# Shaping a minibinder for the UPF0102 protein PFREUD_14250

The starting design is a 79-residue minibinder that sits against a helix and the exposed strands of its target, the UPF0102 protein PFREUD_14250 from Actinomycetes.

Target sequence: MSTLVTGRYGEDLAAEYLRGLGWTIVDRNWRCGSGELDIVAYEPVERTHTTVFVEVKYRTGRGFGDPLEAITATKRRHLRASCAQWLAEHGPTGVVRIDAIGIVGMRGSAPVLRHLRGLA

Starting binder sequence: SKEEEPFESIEVVKEKKVDGYQIKLLRMRSKEGTKYGALLGGPPHPNTTLWVPLFDEKELEADKENFDEVFDELIEILQ

Predicted starting complex, target first:
């Protein structure tokens, strides 16, 4: 874990984690007029997939805050608009979902990633 | 537009239950090498997963591998 305490970006950790679940990363840092999508991934489900838009929050420092508490109603509205634009440009897909990944960098320890499946 | 493929294989090399959580040590292999991580989940939070990236192949090849130490560290993180 040679670089985990020294500034590795949370998005790279999130992508590595998702690939470790068997997901395919199809886009990162995709931008449109309404905002930015951090990660777009395919989660395999039986013979097909779910298209998952993953919001990533990374924090450094001591102790645990909940990095997922920062997702406001305004942010969710912009996120939904960006997801719709991505889908319009990439063609029809089946099931979609929005997930959140929060990552806390811990001094002297490996970072901890929390993955919340499905934002309500 | 470059896709990042999943790891070519994903194996559970150790697992144990602690305080209702199931902790799994995963070995993930790809063309780029082998990485290890710990996956923590359990009934209290079925929609939430914890992940700790622990070793890459270079660290393991340096003969520092000790999966019991990894589990002990994870248990401390859960405290």
């Amino acid at each position: 874990m040679s670089t985990l305490v020294t500034g590795r970006y949370g998005e790279d950790l999130a992508a590595e984690y998702l690939r470790g679940l068997g997901w395919t990363i199809v886009d990162r840092n995709w931008r449109c007029g309404s905002g930015e999508l951090d990660i777009v991934a395919y989660e395999p489900v039986e013979r097909t997939h779910t298209t998952v838009f993953v919001e990533v929050k990374y924090r450094t420092g001591r102790g645990f805050g909940d990095p997922l508490e920062a997702i406001t109603a305004t942010k969710r509205r912009h996120l939904r608009a960006s997801c719709a634009q991505w889908l319009a440009e990439h063609g029809p897909t089946g099931v979609v979902r929005i997930d959140a990944i929060g990552i806390v960098g811990m001094r002297g320890s490996a970072p901890v990633l929390r993955h919340l499946r499905g934002l309500a | 537009s470059k896709e990042e493929e999943p790891f070519e294989s994903i194996e559970v090399v150790k697992e144990k239950k602690v305080d209702g959580y199931q902790i799994k040590l995963l070995r993930m292999r790809s063309k780029e090498g082998t990485k290890y991580g710990a996956l923590l989940g359990g009934p209290p939070h079925p929609n939430t997963t914890l992940w700790v990236p622990l070793f890459d192949e270079k660290e393991l090849e340096a003969d520092k591998e000790n999966f019991d130490e990894v589990f002990d560290e994870l248990i401390e993180i859960l405290q």

All structures and outcomes here are computed predictions, and none comes from a measured affinity.

The binder meets the target in two main places. Its N-terminal loop, from E3 to F7, lies over the end of a target helix and the strand that follows, between target E16 and R28. Its fourth strand pairs with the target strand from L113 to R117 through backbone hydrogen bonds, while binder I77 reaches from a helix to target V112.

Each mutant is made from, and compared with, the baseline, meaning the best design so far. All substitutions are in the binder.

## The paired strand and the face of the sheet

What does T48V do? Binder T48, on the fourth strand, rests against target R114.

Result: The mutant outperforms the starting design in silico and becomes the baseline. V48 keeps the contact with target R114. Valine has a methyl where threonine has a hydroxyl, so it may suit the aliphatic part of the arginine better while still favoring a strand.

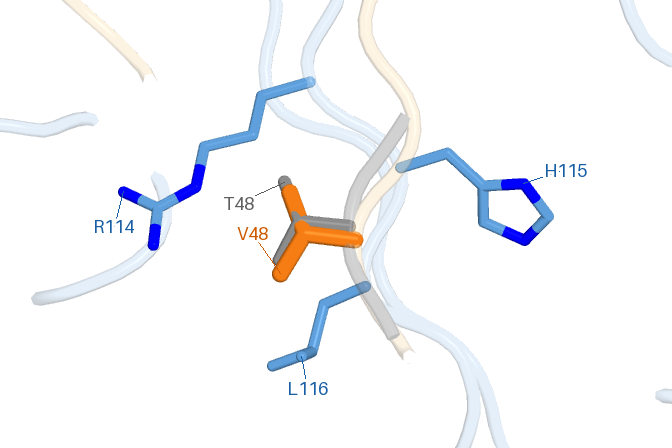
T48V beside target R114, H115 and L116, with the old side chain in gray, the new one in orange and target residues in blue. Each close-up shows one of several predicted models, with close polar atoms joined by dashes; only those that persist from model to model count as bonds in the text.

How does I10Y fare? Binder I10, on the first strand, lies against G20 of the target helix.

Result: Predicted affinity falls sharply, and the mutant cannot be placed reliably on the target. Glycine lets the binder approach the helix closely, and there is probably too little room for a tyrosine ring.

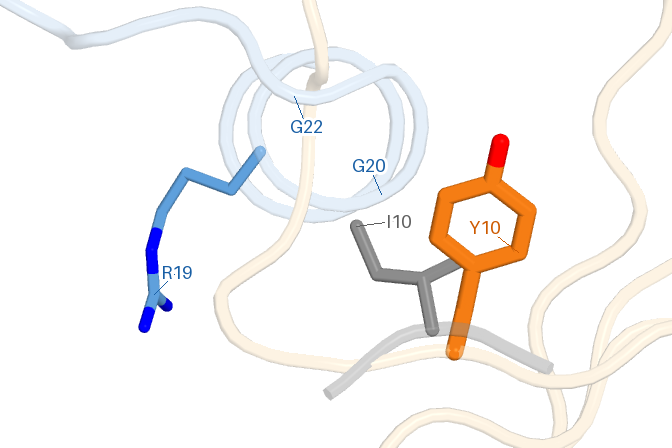
I10Y laid onto the baseline pose, near target R19, G20 and G22.

## The N-terminal loop and the strand edge

What follows from E4D/S30D/N47I? Binder E4 touches target I25, shares a backbone hydrogen bond with it and forms a salt bridge with target R28. Binder S30 has no lasting contact, and the backbone of N47 bonds to that of target R117.

Result: The combination is far inferior by the score and yields no dependable binding mode. The shorter aspartate or the branched isoleucine may disturb a backbone pairing, but the effects cannot be separated.

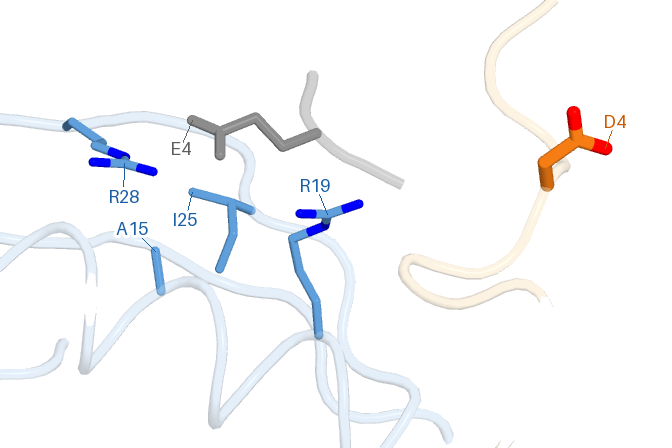
E4D superimposed on the baseline pose, with target A15, R19, I25 and R28.

What is the effect of P6E? Binder P6 nestles against target G22, W23 and T24, where the helix turns into a strand.

Result: The substitution is predicted to be strongly deleterious, and the binder's position becomes uncertain. Proline probably both fits this turn and stiffens the loop, which a flexible, charged glutamate would do poorly.

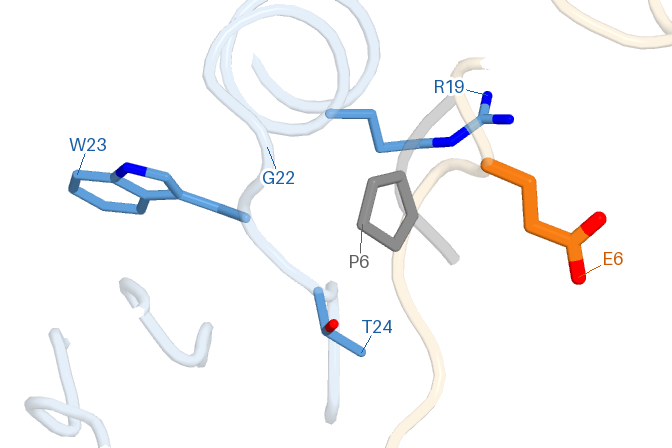
P6E laid onto the baseline pose, beside target R19, G22, W23 and T24.

What about P6S? This puts a small polar residue in place of the ring that meets target G22, W23 and T24.

Result: This mutant also underperforms badly in silico, with no trustworthy placement. Since serine is small and uncharged, losing the proline ring is a likelier cause than glutamate's length or charge.

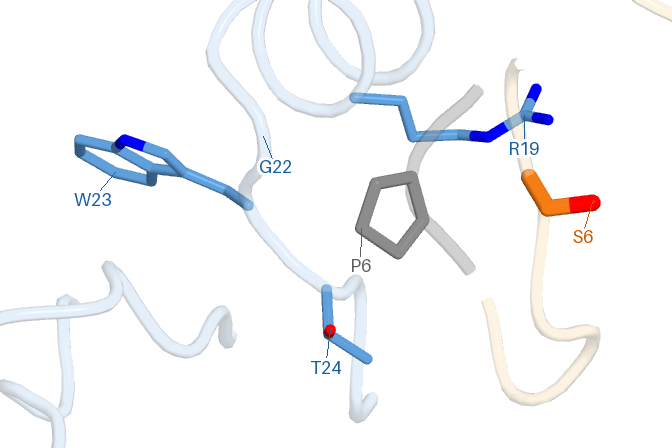
P6S overlaid on the baseline pose, beside target R19, G22, W23 and T24.

How does W51R compare? Binder W51 lies against target Y17 and L113, and its backbone pairs with that of L113.

Result: W51R is predicted to weaken binding greatly, and no convincing complex emerges. The broad indole spans the target's helix and strand, and a charged arginine is probably a poor cover for this largely nonpolar patch.

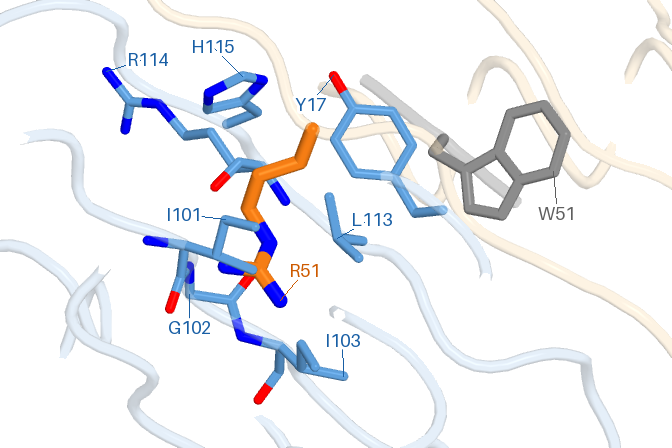
W51R laid onto the baseline pose, among target residues including Y17, I103, L113 and H115.

## The rim of the interface

What happens with E3P? Binder E3, early in the N-terminal loop, touches target T24 and V26.

Result: Predicted affinity rises, and E3P joins T48V in the baseline. P3 only grazes target T24 and I25, while binder V52 gains a contact with target V112. With so little direct contact, the proline may help by restraining the loop.

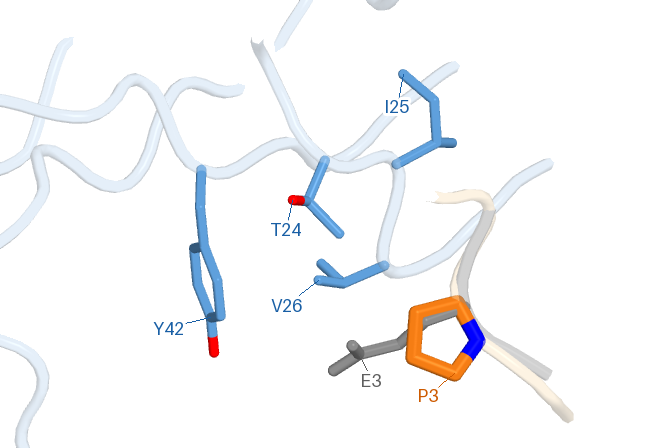
E3P near target T24, I25, V26 and Y42.

What does F55K change? Binder F55 sits in the loop after the fourth strand and has no consistent contact with the target.

Result: The substitution is predicted to be beneficial and is carried forward. K55 also stays clear of the target, though binder I77 gains a backbone hydrogen bond to target R114. Lysine may suit this loop better than a hydrophobic ring, but the local contacts do not explain the gain.

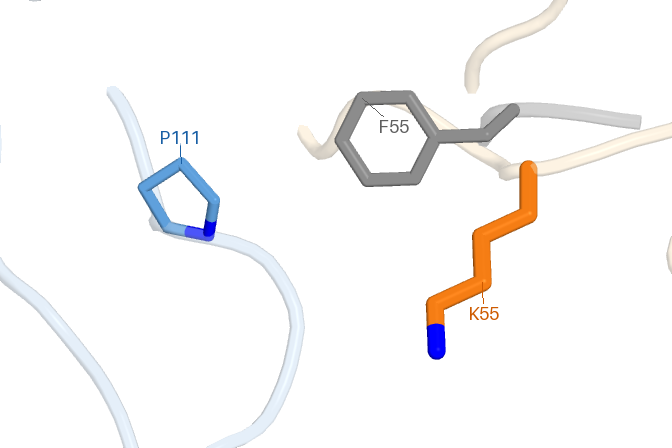
F55K shown with target P111.

How does E5L/L39I/D63Y perform? Binder E5 makes a backbone hydrogen bond to target R19, and binder L39, on the third strand, touches target L21. D63, on the binder's helix, has no stable partner on the target.

Result: The mutant is superior by the score, and all three substitutions enter the baseline. L5 keeps the bond to target R19, I39 lightly brushes target Y17 and L21, and Y63 just reaches target A110. Binder F7 loses its backbone bond with target R19. These changes offer no clear explanation, and no single substitution can take the credit.

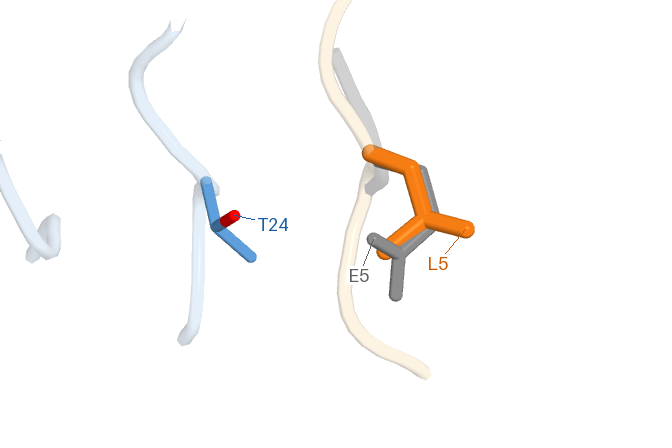
E5L shown with target T24.

## Across the loop and the fourth strand

What comes of P6K/V48D/E73W? Binder P6 fits against target G22, W23 and T24, V48 meets target R114, and E73 makes no regular contact.

Result: Predicted affinity falls steeply. D48 forms a salt bridge with target R114 and W73 reaches target V112, but K6 only skims target G20, L21 and G22. Binder E4 loses its bonds to target I25 and R28, and L5 loses its bond to target R19. The loosened loop fits the earlier proline replacements, although the other substitutions may contribute.

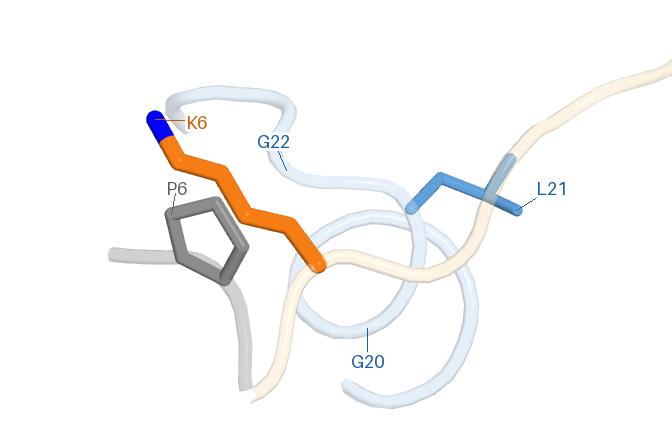
P6K near target G20, L21 and G22, with the baseline binder laid onto the mutant's pose.

Where does W51L rank? It exchanges the indole lying against target Y17 and L113 for an aliphatic side chain.

Result: It underperforms the baseline by a wide margin in silico. L51 keeps both neighbors and the backbone bond, while binder L50 shifts from target R114 to V112 and binder F7 loses target E16. Hydrophobicity alone appears insufficient, and the patch probably needs tryptophan's large, flat surface.

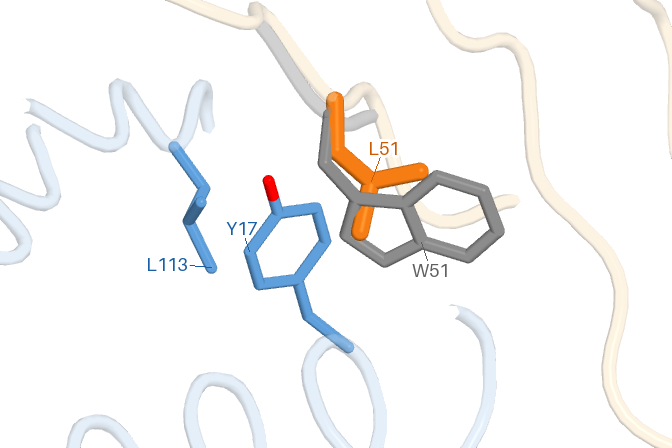
W51L against target Y17 and L113.

What does E4Y/V48L/L50K do? Binder E4 engages target I25 and R28, while binder V48 and L50 both rest on target R114.

Result: The set is predicted to be highly deleterious and leaves the binding mode unresolved. K50 would put a positive charge beside target R114, and leucine favors a strand less than valine does, but neither cause is isolated.

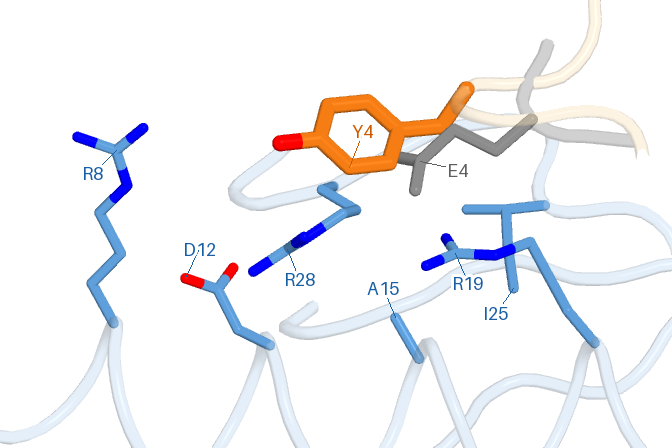
E4Y with target residues including A15, R19, I25 and R28.

How does E4M/W51M/E59Y fare? Binder E4 holds target I25 and R28, W51 covers target Y17 and L113, and E59 has a glancing contact with target A110.

Result: The mutant is markedly inferior by the score. M4 keeps the backbone bond and touches target A15, R19 and I25, but the salt bridge is gone. M51 retains the tryptophan's partners, and Y59 makes no lasting contact. As with W51L, binder F7 loses target E16, which points tentatively to the missing indole.

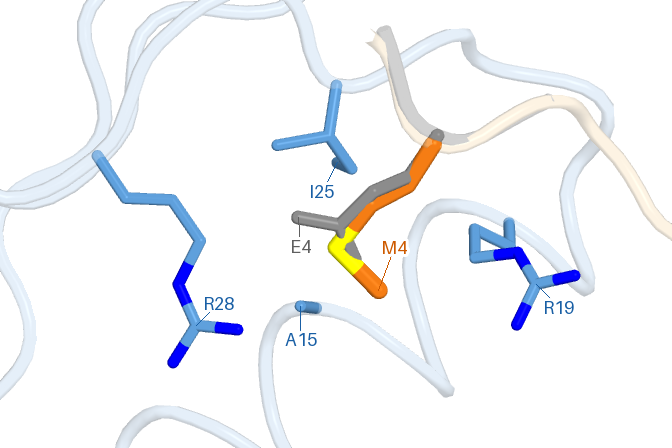
E4M among target A15, R19, I25 and R28.

## The binder's helix

What is the effect of E73R? It reverses the charge at a helix position with no persistent target contact.

Result: The substitution is predicted to be neutral, and the baseline stays. R73 also finds no regular partner on the target, which probably explains why its charge matters little.

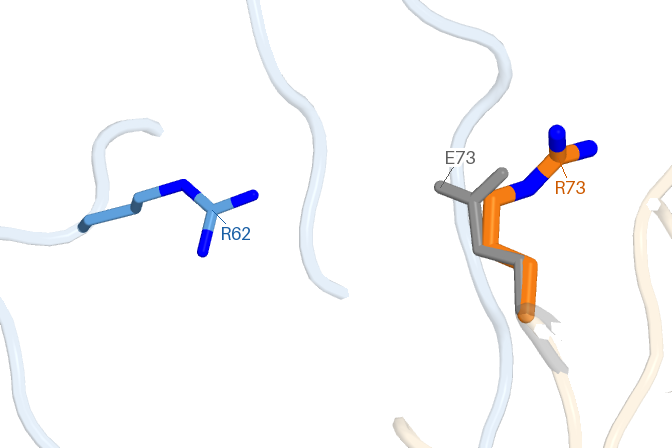
E73R shown with target R62.

What happens with I77L? Binder I77, near the end of the helix, leans on target V112.

Result: Predicted affinity is about the same, so I77 remains. L77 touches target F64 as well as V112. The site seems to accept either aliphatic shape, and the added contact brings no evident advantage.

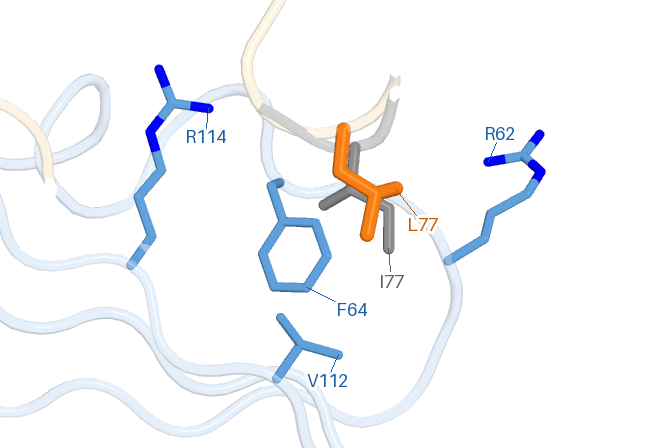
I77L near target R62, F64, V112 and R114.

## The loops and the strand beside the target's arginines

How does E32M compare? Binder E32, in a loop, forms a salt bridge with target R19 in the starting design but only grazes it in the baseline.

Result: The mutant is roughly level by the score and is not adopted. M32 has no sustained target contact, while binder N47 gains one with target R117. The glutamate's marginal contact probably contributes little.

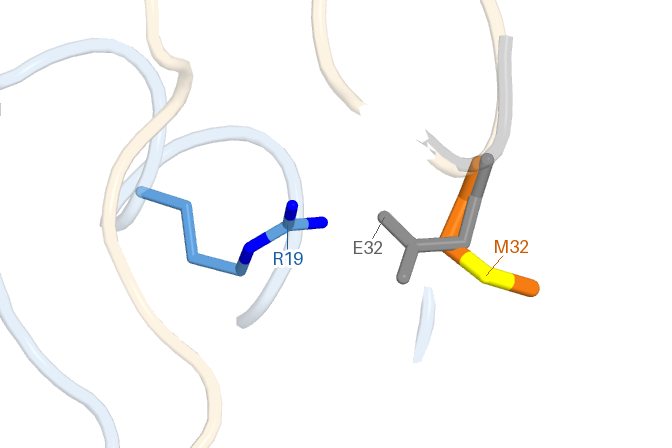
E32M beside target R19.

What does E4L do? Binder E4 touches target I25, pairs with its backbone and forms the salt bridge with target R28.

Result: Predicted binding is essentially unchanged, and E4 stays. L4 gives up the salt bridge but keeps both interactions with target I25, suggesting that the charge is dispensable when these hold.

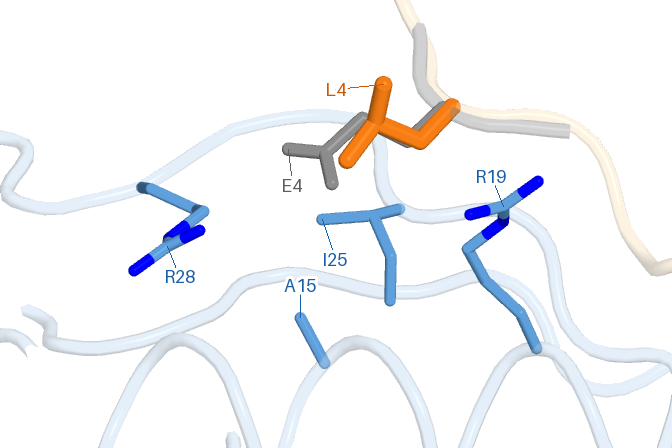
E4L among target A15, R19, I25 and R28.

What follows from E4M/S30D/E73A? Binder E4 meets target I25 and R28, S30 now brushes target R19, and E73 has no regular contact.

Result: The mutant about matches the baseline in silico and is not carried forward. M4 touches target R19 and I25 and keeps the backbone bond, D30 forms a salt bridge with target R19, and A73 stays clear. Unless effects cancel, all three are tolerated. That casts further suspicion on W51M in E4M/W51M/E59Y, and on E4D or N47I in E4D/S30D/N47I, although the latter mutant has a different baseline.

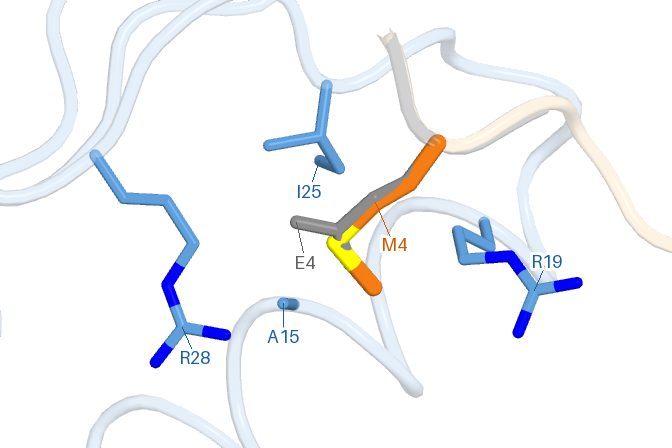
E4M beside target A15, R19, I25 and R28.

How does E4V/N47W/W51I perform? Binder E4, N47 and W51 pair with the backbones of target I25, R117 and L113, respectively. E4 also reaches target R28, and W51 covers target Y17.

Result: The combination is predicted to weaken binding severely, and the binder has no well-defined placement. Loss of the indole is a plausible cause, given the other W51 replacements, but E4V and N47W may add to it.

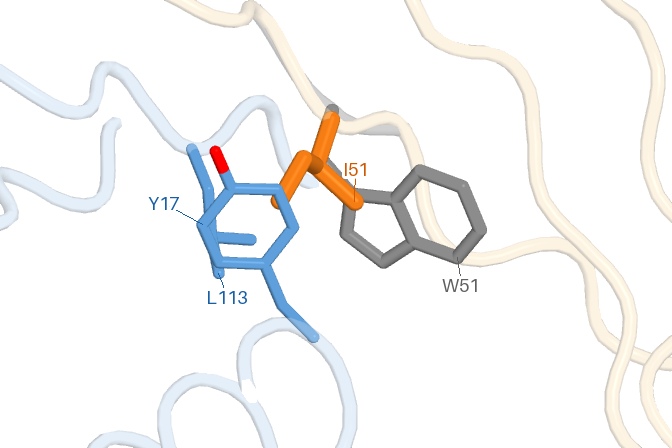
W51I laid onto the baseline pose, against target Y17 and L113.

## What the target wants from a binder

The best design overall is E3P/E5L/L39I/T48V/F55K/D63Y. It far outperforms the starting design in silico, and its interface is predicted with confidence.

Final binder sequence: SKPELPFESIEVVKEKKVDGYQIKLLRMRSKEGTKYGAILGGPPHPNVTLWVPLKDEKELEAYKENFDEVFDELIEILQ

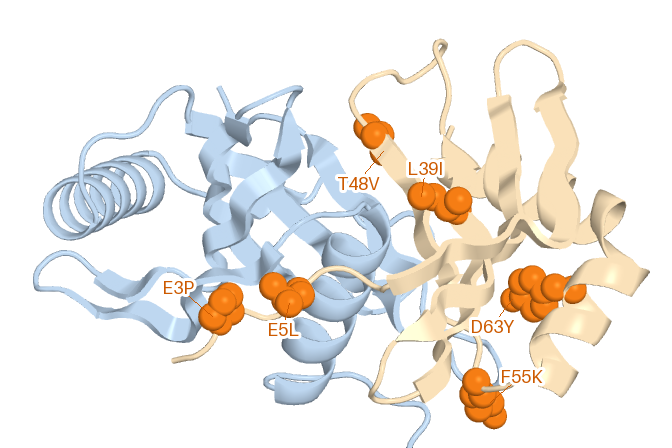
The whole final complex, with the target in pale blue, the binder in pale orange and side chains that differ from the start as orange spheres.

The predictions favor a binder anchored by two rings: P6 against the target turn from G22 to T24, and W51 across target Y17 and L113. Around them, binder positions 4, 47, 49 and 51 pair with the target's backbone. Binder F7 and K35 also meet the target helix at E16, though neither is tested by substitution.

They also favor valine over threonine at binder position 48, beside target R114, along with proline at position 3 and lysine over phenylalanine at 55. Binder L5, I39 and Y63 are supported only as a group. Position 4 accepts glutamate, leucine and apparently methionine, each keeping the backbone bond to target I25. Position 77 takes isoleucine or leucine, and positions 32 and 73 need not be acidic.

The predictions argue against replacing binder P6 with a polar or charged residue, putting a bulky tyrosine opposite target G20, or trading W51 for a charged or smaller aliphatic side chain. In these models, new contacts elsewhere do not make up for losing either anchor.